# Side-chain chemistry of a minibinder against a metal-sensing transcriptional repressor

A helical surface that mixes exposed hydrocarbon with acidic and basic side chains poses a double problem. A binder must cover the nonpolar part while leaving the neighbouring charges either paired or in water. The target here, a metal-sensing transcriptional repressor from Eubacteriales, presented such a surface to a 92-residue minibinder. All structures and binding outcomes described below came from computation, not from experiment.

Target sequence: MSEPCRCFNEGGRRKTRREPRTKKLLLNRLKRIEGQLHGLVRMLEEDAYCNDILIQSAAVSAAIRAFNKELLDEHIRGCVAGDIKNGRDEIFDELSETLRMLIR

Starting binder sequence: SGSDEELARLLRERAQQAIREGNALRVAQVLASLVVAGLEDAAREMAERAIERGVLTESSLEEFDSFSNEETKEMVKQALQRAMEEAERAAQ

Here is the predicted structure of the unmutated complex.
């Protein structure tokens, strides 16, 4: 890889730079999830059977987990790998805190 | 690809260092990173080494479970199970 994902500060906020193609793929996943959420809203408004709503809700949850996996993979290959190369192993502590939030 | 090999090498090095230091938390953190990155063979290898060296144990699993997905938890549990079964066979 010629260019790692990197974190930087801009206007007092931390940001991550990534390739435009990678960003578009991630945005497309979020757009699909957004559509699934709109579907859930319509099902509830139309008094759809509770079990059907629960099944769709489970599908949305799985889609979010898949998005998280891809974003985490990108983060590890970019910012985490870069910090490790520079001897900043504290990044593992940050990562485990994030994983605690995502898994539980 | 070269990026997968480089990442695996970096993470293996950190796992081996953590094993030498007896740092179970860091071993677990590196294992989770390997699995998230799709480097499952490297994760299995390092888990087995950590278990053989006594750095990962059943008590380590509780802390590991707090930040590991189900796939990673299962891989580590299977490695522990194999080690316990090998010990039981050797005793018979």
């Amino acid at each position: 890889m010629s260019e790692p994902c990197r974190c930087f500060n801009e206007g007092g906020r931390r940001k991550t730079r990534r390739e435009p193609r990678t960003k578009k793929l991630l945005l497309n996943r979020l757009k699909r999830i957004e559509g699934q959420l709109h579907g859930l809203v319509r099902m509830l408004e139309e008094d759809a059977y509770c079990n059907d709503i629960l099944i769709q809700s489970a599908a949305v949850s799985a889609a979010i987990r898949a998005f998280n996996k891809e974003l985490l993979d990108e983060h590890i290959r970019g910012c985490v790998a870069g910090d490790i190369k520079n001897g900043r192993d504290e990044i593992f502590d940050e990562l485990s805190e994030t994983l605690r939030m995502l898994i539980r | 690809s070269g990026s997968d090999e480089e990442l695996a090498r970096l993470l293996r090095e950190r796992a081996q260092q953590a094993i030498r230091e007896g740092n179970a938390l860091r071993v677990a953190q590196v294992l989770a990173s390997l699995v998230v990155a799709g480097l499952e063979d490297a994760a299995r290898e390092m888990a087995e080494r950590a278990i053989e060296r006594g750095v990962l144990t059943e008590s380590s699993l509780e802390e590991f479970d707090s930040f590991s997905n189900e796939e990673t938890k299962e891989m580590v549990k299977q490695a522990l199970q194999r080690a316990m079964e090998e010990a039981e066979r050797a005793a018979q």

In the starting model, binder helices 1 and 2 lay against the target's Leu72, Ile76, Ile84 and Phe92, with salt bridges to its Arg77, Lys85, Asp89 and Asp93. A binder loop carrying Ser66 and Phe67 met the target around Leu99 and Arg100. Each variant was made from, and compared with, the baseline, meaning the best design up to that point. All mutations were in the binder.

## 1. p.Leu10Phe + p.Arg14Lys + p.Glu63Phe

The p.Leu10Phe + p.Arg14Lys + p.Glu63Phe variant was predicted to engage the target far less strongly than the baseline did. Binder Leu10 had rested against target Lys85, and binder Arg14 had paired with target Asp89, hydrogen-bonded to the backbone of target Ile84 and lain against that residue and Phe92. Binder Glu63 had no stable contact. The variant could not be placed reliably. Lysine keeps the charge but lacks arginine's flat, hydrogen-bonding guanidinium group, a possible cause that was not isolated. The starting design remained the baseline.

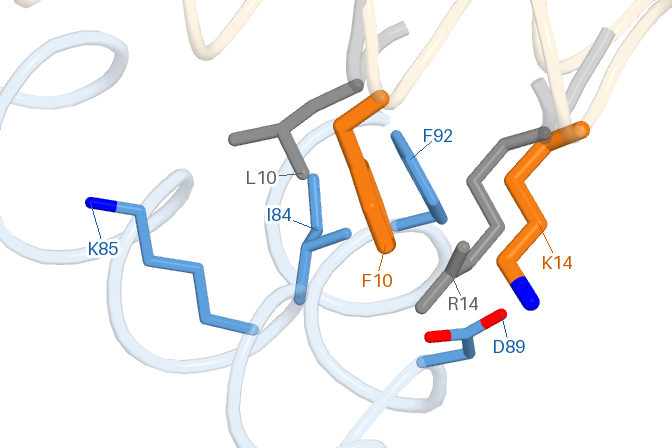
Mutations p.Arg14Lys and p.Leu10Phe laid onto the baseline pose, with old side chains in gray, new ones in orange and target Ile84, Lys85, Asp89 and Phe92 in blue. The close-ups each come from a single predicted structure, whose polar contacts are dashed; the discussion ignores those that don't recur across predictions.

## 2. p.Arg14Trp + p.Gln29Thr + p.Val30Arg

The p.Arg14Trp + p.Gln29Thr + p.Val30Arg variant was expected to bind more weakly than the baseline. All of the replaced residues had touched target Phe92, and binder Gln29 had also hydrogen-bonded to target Asp93 and Ser96. No dependable arrangement emerged for the variant. Losing polar partners or bringing a charge against the aromatic ring could each have contributed, and the set was dropped.

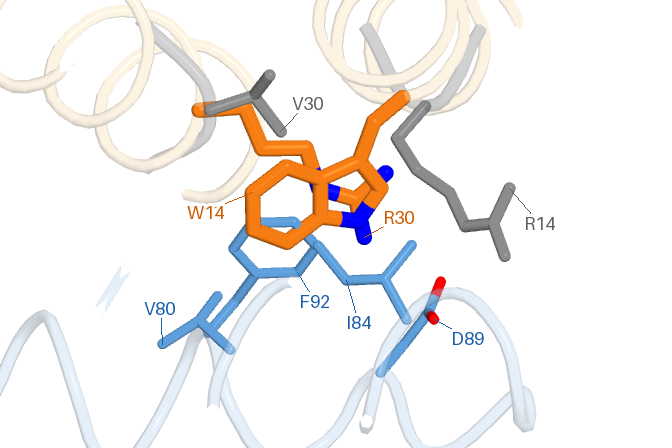
Mutations p.Arg14Trp and p.Val30Arg superposed on the baseline pose, with target Val80, Ile84, Asp89 and Phe92.

## 3. p.Asn69Glu

The predicted effect of p.Asn69Glu was weaker binding. Asn69, in a binder loop, had only grazed target Ile103, and the variant's position on the target was uncertain. A charge may be unwelcome beside that nonpolar side chain, although so faint a contact explained little. Asparagine was retained.

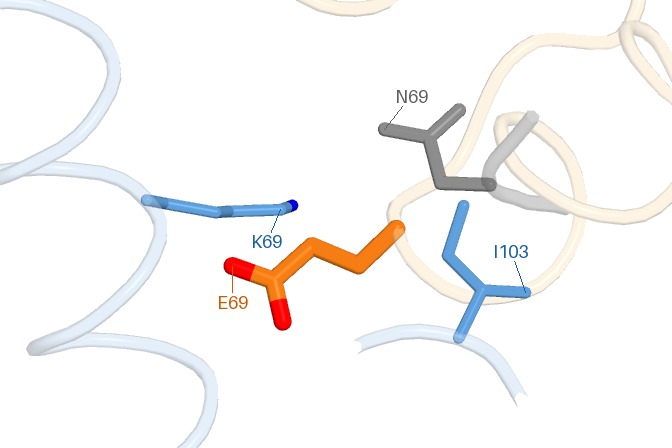
Mutation p.Asn69Glu laid onto the baseline pose, with target Lys69 and Ile103.

## 4. p.Asp65Arg

The mutation p.Asp65Arg tended to worsen computed binding and was discarded. Binder loop residue Asp65 had no persistent partner on the target, and the variant gave no trustworthy complex, so contacts did not explain the result. The charge reversal may have been unfavourable near the target's arginine-bearing C-terminus.

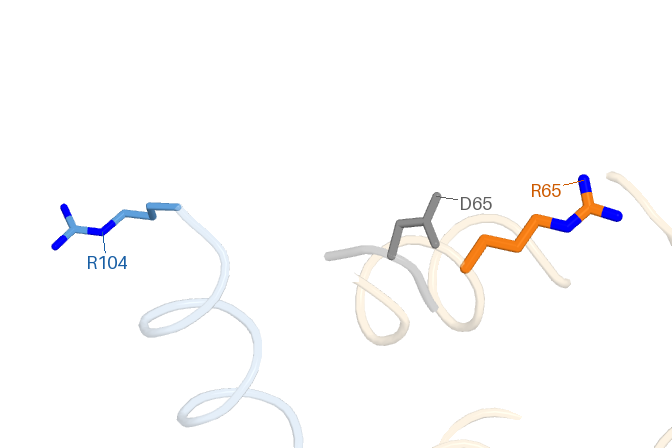
Mutation p.Asp65Arg, with target Arg104.

## 5. p.Leu34Phe + p.Ser66Asn + p.Asn69Asp

With p.Leu34Phe + p.Ser66Asn + p.Asn69Asp, the modelled complex seemed much more loosely bound. In the baseline, binder Ser66 hydrogen-bonded to target Arg100, binder Asn69 brushed target Ile103, and binder Leu34 made no lasting contact. The new contacts could not be established. An acid at binder position 69 again accompanied a loss, but a disturbed hydrogen bond or crowding around helix 2 was also plausible. None of these mutations was kept.

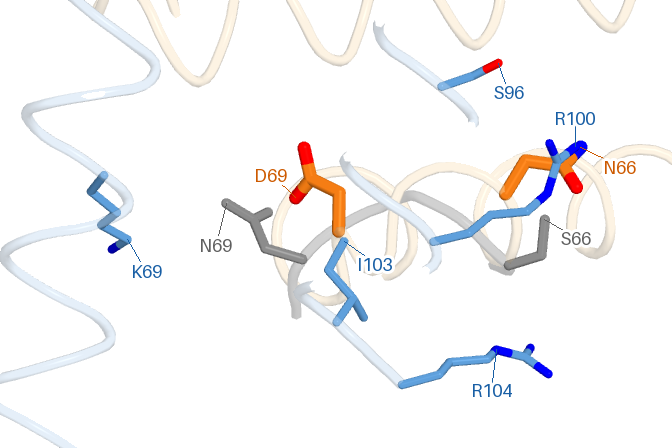
Mutations p.Asn69Asp and p.Ser66Asn superposed on the baseline pose, with target Lys69, Ser96, Arg100, Ile103 and Arg104.

## 6. p.Asp4Ile

The outcome of p.Asp4Ile was a large predicted loss of binding. Asp4, at the start of binder helix 1, had formed a salt bridge with target Arg77, and the variant had no well-defined binding mode. Isoleucine offers neither a charge nor a side-chain hydrogen-bond acceptor, so the missing ion pair was a likely cause. Aspartate stayed.

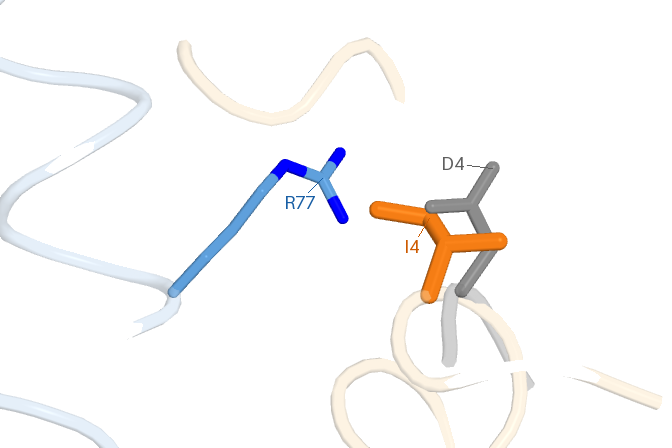
Mutation p.Asp4Ile laid onto the baseline pose, with target Arg77.

## 7. p.Leu7Arg

The p.Leu7Arg variant was computed to engage the target far less strongly than the baseline did. Leu7, in binder helix 1, had nestled against target Ile76 and Arg77. Although the variant could not be positioned with confidence, arginine would presumably spoil that nonpolar fit and bring like charges together. Leucine was retained.

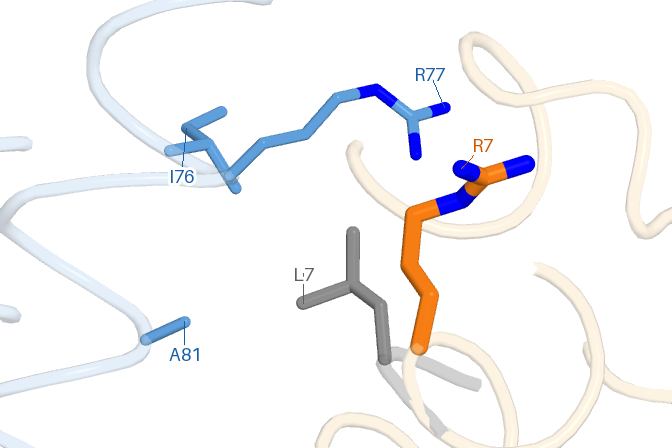
Mutation p.Leu7Arg superposed on the baseline pose, with target Ile76, Arg77 and Ala81.

## 8. p.Arg14Asn

Compared with the baseline, the p.Arg14Asn variant was expected to bind much more weakly. It yielded no reliable complex and was dropped, but it showed that changing binder Arg14 alone could be costly. Asparagine is neutral and short, so it probably could neither replace the salt bridge to target Asp89 nor extend across target Ile84 and Phe92.

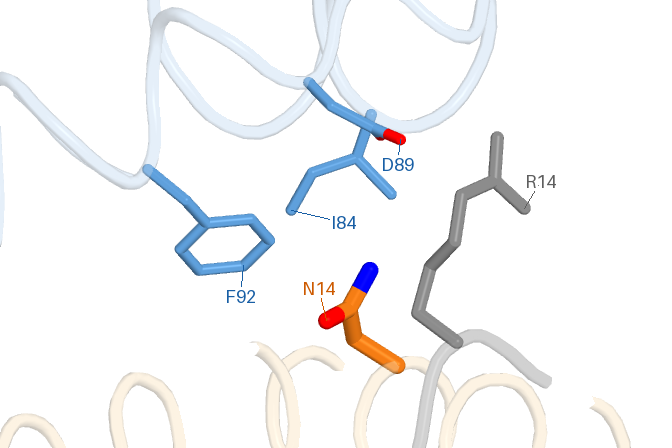
Mutation p.Arg14Asn, with target Ile84, Asp89 and Phe92.

## 9. p.Arg14His + p.Val30Phe + p.Ser66Asp

The predicted effect of p.Arg14His + p.Val30Phe + p.Ser66Asp was much weaker binding. Binder Arg14 and Val30 had both lain against target Phe92, while binder Ser66 had hydrogen-bonded to target Arg100. The variant's geometry was unresolved. The result agreed with the earlier replacements of the arginine, though a bulky ring at binder position 30 might also have crowded the site. The baseline was unchanged.

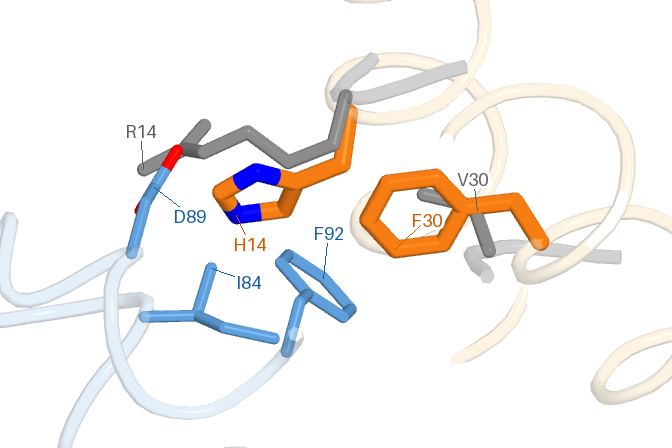
Mutations p.Arg14His and p.Val30Phe laid onto the baseline pose, with target Ile84, Asp89 and Phe92.

## 10. p.Ser33Met + p.Ala37Ser + p.Lys77Glu

The combination p.Ser33Met + p.Ala37Ser + p.Lys77Glu tended to improve computed binding and became the baseline. In binder helix 2, Ser33 had scarcely reached target Ile76, Phe92 and Leu95, whereas methionine packed against these and also target Val80 and Ile84. Its long, flexible, nonpolar side chain appeared to fill a hollow that serine had left open.

Binder Ser37 preserved alanine's backbone hydrogen bond to target Arg77 and added a hydrogen bond to target Asp73. Binder position 77, in helix 5, had no stable contact before or after. Elsewhere, binder Leu11 lost its contact with target Phe92, and binder Arg14 its hydrogen bond to the backbone of target Ile84. The new helix 2 contacts plausibly outweighed these losses, but no single mutation could be credited.

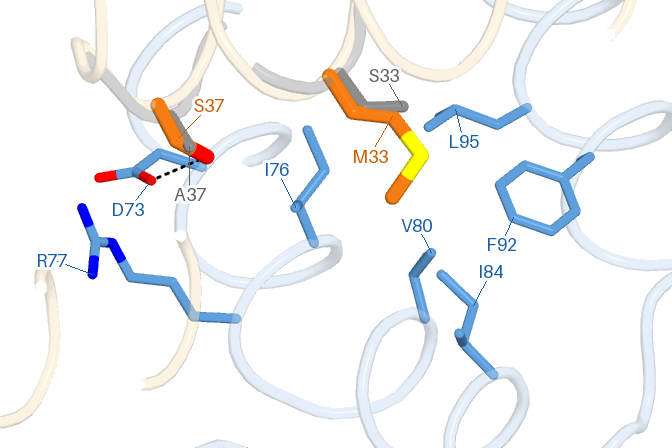
Mutations p.Ser33Met and p.Ala37Ser, with target Asp73, Ile76, Arg77, Val80, Ile84, Phe92 and Leu95.

## 11. p.Leu7Phe

With p.Leu7Phe, the modelled complex seemed more loosely bound than the new baseline. Phenylalanine maintained leucine's contacts with target Ile76 and Arg77 and also reached target Ala81, so no lost contact accounted for the decline. Together with p.Leu7Arg, this suggested that leucine's size and shape mattered as well as its nonpolar character. The mutation was not kept.

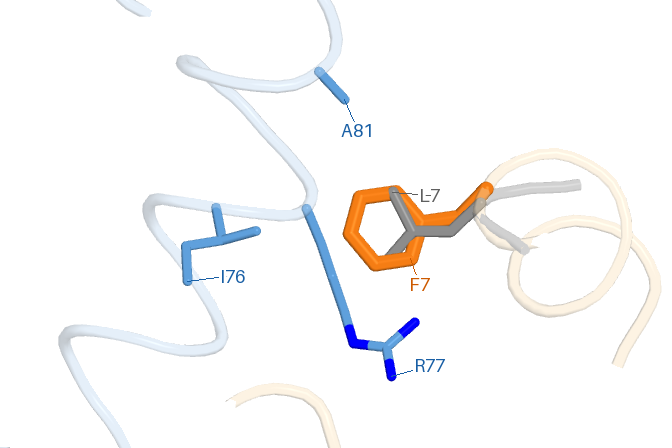
Mutation p.Leu7Phe, with target Ile76, Arg77 and Ala81.

## 12. p.Asp4Leu

The outcome of p.Asp4Leu was a large loss of predicted binding. It removed the carboxylate that paired with target Arg77 and left the binder's placement in doubt. Leucine suits a helix better than isoleucine does, yet it fared similarly, which pointed to the missing aspartate more than to side-chain branching. The baseline stood.

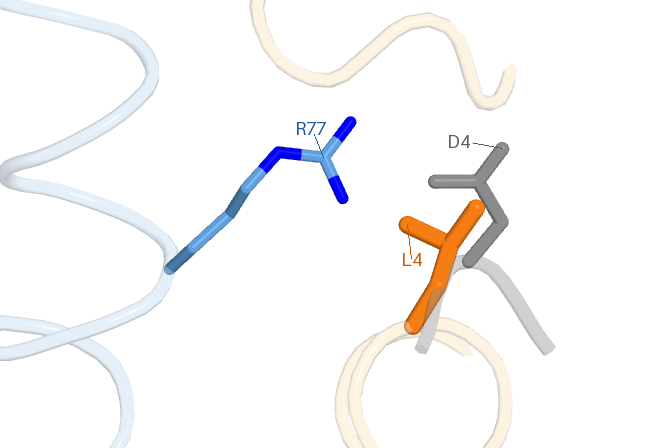
Mutation p.Asp4Leu, with target Arg77.

## 13. p.Ser68Trp

The p.Ser68Trp variant was predicted to engage the target far more strongly than the baseline did. Like the serine before it, this loop tryptophan only skimmed target Ile103, so its own contact did not explain the gain. Elsewhere, binder Gln29 gained a hydrogen bond to the backbone of target Phe92. Binder Ser66 settled against target Arg100 and regained the hydrogen bond to it seen in the starting design. The large indole may have steadied the loop and adjusted how the binder sat. The mutation was carried forward into the baseline.

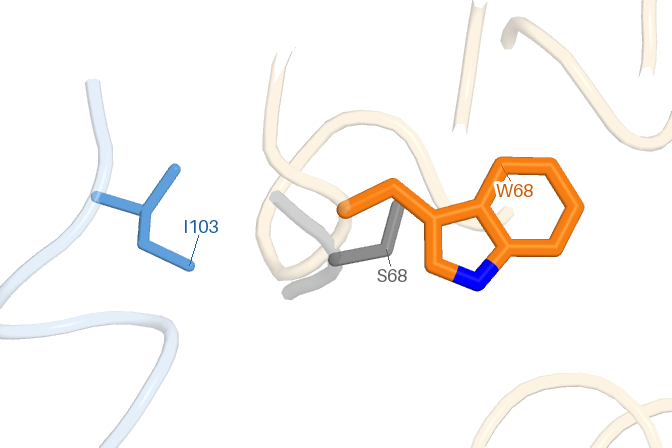
Mutation p.Ser68Trp, with target Ile103.

## 14. p.Ser3Glu

The p.Ser3Glu variant was expected to bind about as tightly as the baseline. Ser3, near the binder's N-terminus, had no regular partner, and glutamate made only glancing contact with target Met1, Ser2 and Arg77. An exposed acid that approached the arginine without forming a salt bridge apparently added little, and it was not adopted.

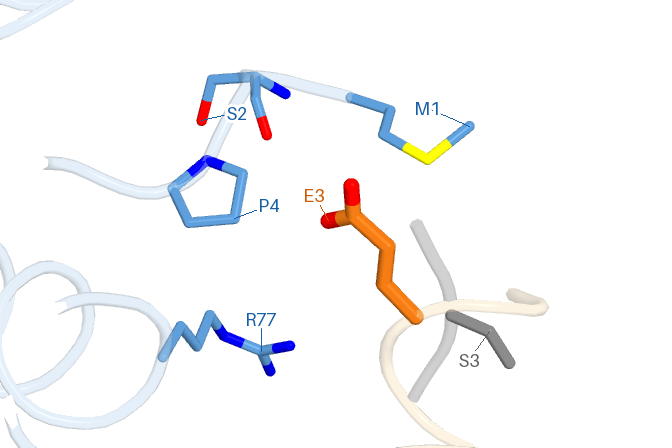
Mutation p.Ser3Glu, with target Met1, Ser2, Pro4 and Arg77.

## 15. p.Ser3Glu + p.Asp41Glu + p.Ser59Val

The combination p.Ser3Glu + p.Asp41Glu + p.Ser59Val was predicted to make binding neither appreciably stronger nor weaker. Binder Glu3 again brushed target Arg77, while binder positions 41 and 59, in helices 3 and 4, made no sustained contact in either form. A baseline salt bridge between binder Glu71 and target Lys69 disappeared without evident cost. The set was not carried forward.

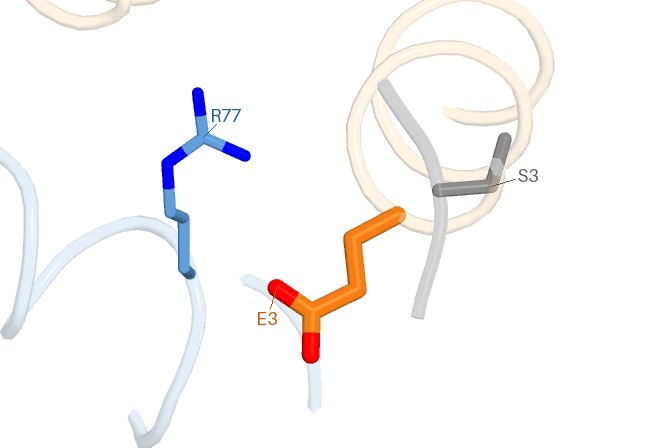
Mutation p.Ser3Glu, with target Arg77.

## 16. p.Asp4Asn + p.Leu10Phe + p.Leu25Arg

Together, p.Asp4Asn + p.Leu10Phe + p.Leu25Arg greatly worsened computed binding and were discarded. Binder Asn4 made a hydrogen bond to target Arg77 in place of the salt bridge. Binder Phe10 covered target Ala81, Ile84 and Lys85, as leucine had. At binder position 25, a marginal contact with target Asp93 became a salt bridge, joined by a hydrogen bond to target Ser96. Meanwhile, binder Ser66 lost its hydrogen bond to target Arg100, and binder Glu71 its pairing with target Lys69.

Neutralising binder position 4 was an explanation consistent with both earlier replacements there. However, p.Leu10Phe had also been part of a large loss before, and the contributions could not be separated.

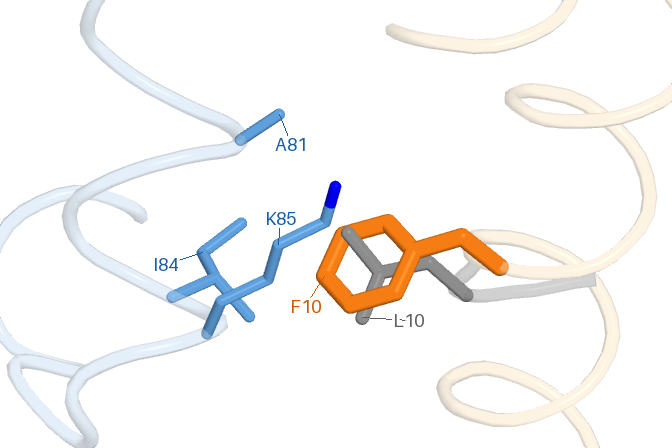
Mutation p.Leu10Phe, with target Ala81, Ile84 and Lys85.

## 17. p.Arg49Leu

With p.Arg49Leu, the modelled complex seemed about as tightly bound as before. Neither side chain at this position in binder helix 3 made steady contact with the target, which probably explained why removing the charge mattered little. The baseline kept its arginine.

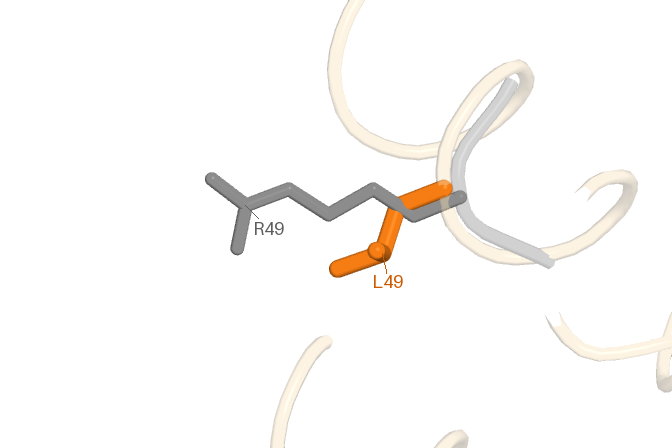
Mutation p.Arg49Leu, with no target residue close enough to be drawn.

## 18. p.Glu86Arg

The outcome of p.Glu86Arg was no real change in predicted binding. This position in binder helix 5 had no consistent target contact with either charge. The salt bridge from binder Glu71 to target Lys69 was again lost, further suggesting that it was dispensable. The mutation was not adopted.

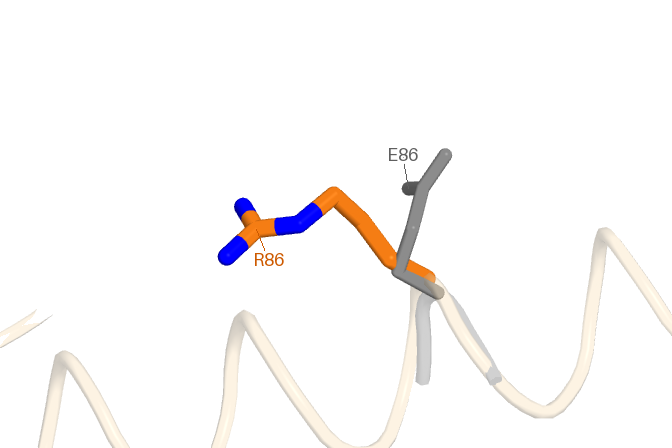
Mutation p.Glu86Arg, with no target residue near enough to appear.

## 19. p.Leu7Ile + p.Arg14Pro + p.Arg26Pro

The p.Leu7Ile + p.Arg14Pro + p.Arg26Pro variant was computed to engage the target far less strongly than the baseline did. Binder Leu7 had contacted target Ile76 and Arg77, and both binder arginines had paired with target Asp89 while flanking target Phe92. No credible placement was found. Proline removes those charges and lacks the backbone amide hydrogen that a helix uses, so both the interface and helices 1 and 2 may have suffered. The set was dropped.

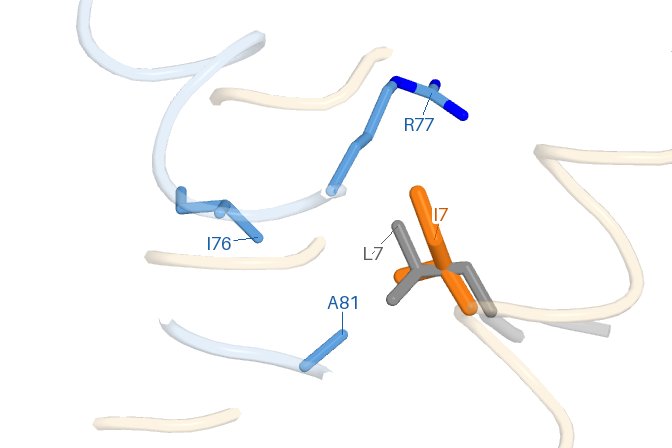
Mutation p.Leu7Ile laid onto the baseline pose, with target Ile76, Arg77 and Ala81.

## The resulting design

The best design was variant 13, which carried p.Ser33Met + p.Ala37Ser + p.Ser68Trp + p.Lys77Glu. It was predicted to bind far more strongly than the starting design, and its interface was modelled with confidence.

Final binder sequence: SGSDEELARLLRERAQQAIREGNALRVAQVLAMLVVSGLEDAAREMAERAIERGVLTESSLEEFDSFWNEETKEMVEQALQRAMEEAERAAQ

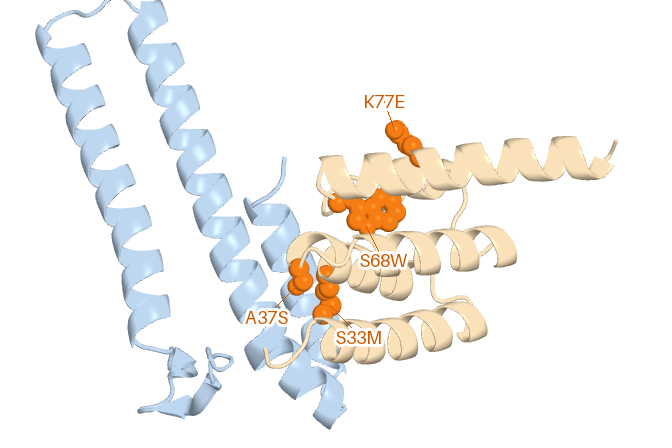
The whole final complex, with the target in pale blue, the binder in pale orange and side chains that differ from the start as orange spheres.

## What the predictions favoured

The predictions favoured a well-filled nonpolar centre. Binder Met33 lay among target Ile76, Val80, Ile84, Phe92 and Leu95, with aliphatic side chains around it at binder positions 7, 10, 30 and 36. Hydrogen bonds came from binder Gln29 to target Asp93 and Ser96, and from binder Ser37 to target Asp73. The benefit of binder Met33 and Ser37 was seen only jointly, alongside p.Lys77Glu.

At the rim, the models favoured complementary charges: aspartate at binder position 4 for target Arg77, and arginine at binder position 14 for target Asp89. Binder Arg26 shared the latter role but was never changed alone. In the binder loop, the preferred arrangement placed Ser66 and Phe67 against target Arg100, with a tryptophan at binder position 68 whose large benefit appeared to be indirect.

The changes to avoid in the binder, according to these predictions, were a nonpolar residue at position 4, arginine or phenylalanine at 7, replacement of Arg14, arginine at 65 and an acid at 69. Proline within the contacting helices was also suspect. The substitutions tried at binder positions 3, 41, 49, 59 and 86 were tolerated but offered no predicted gain.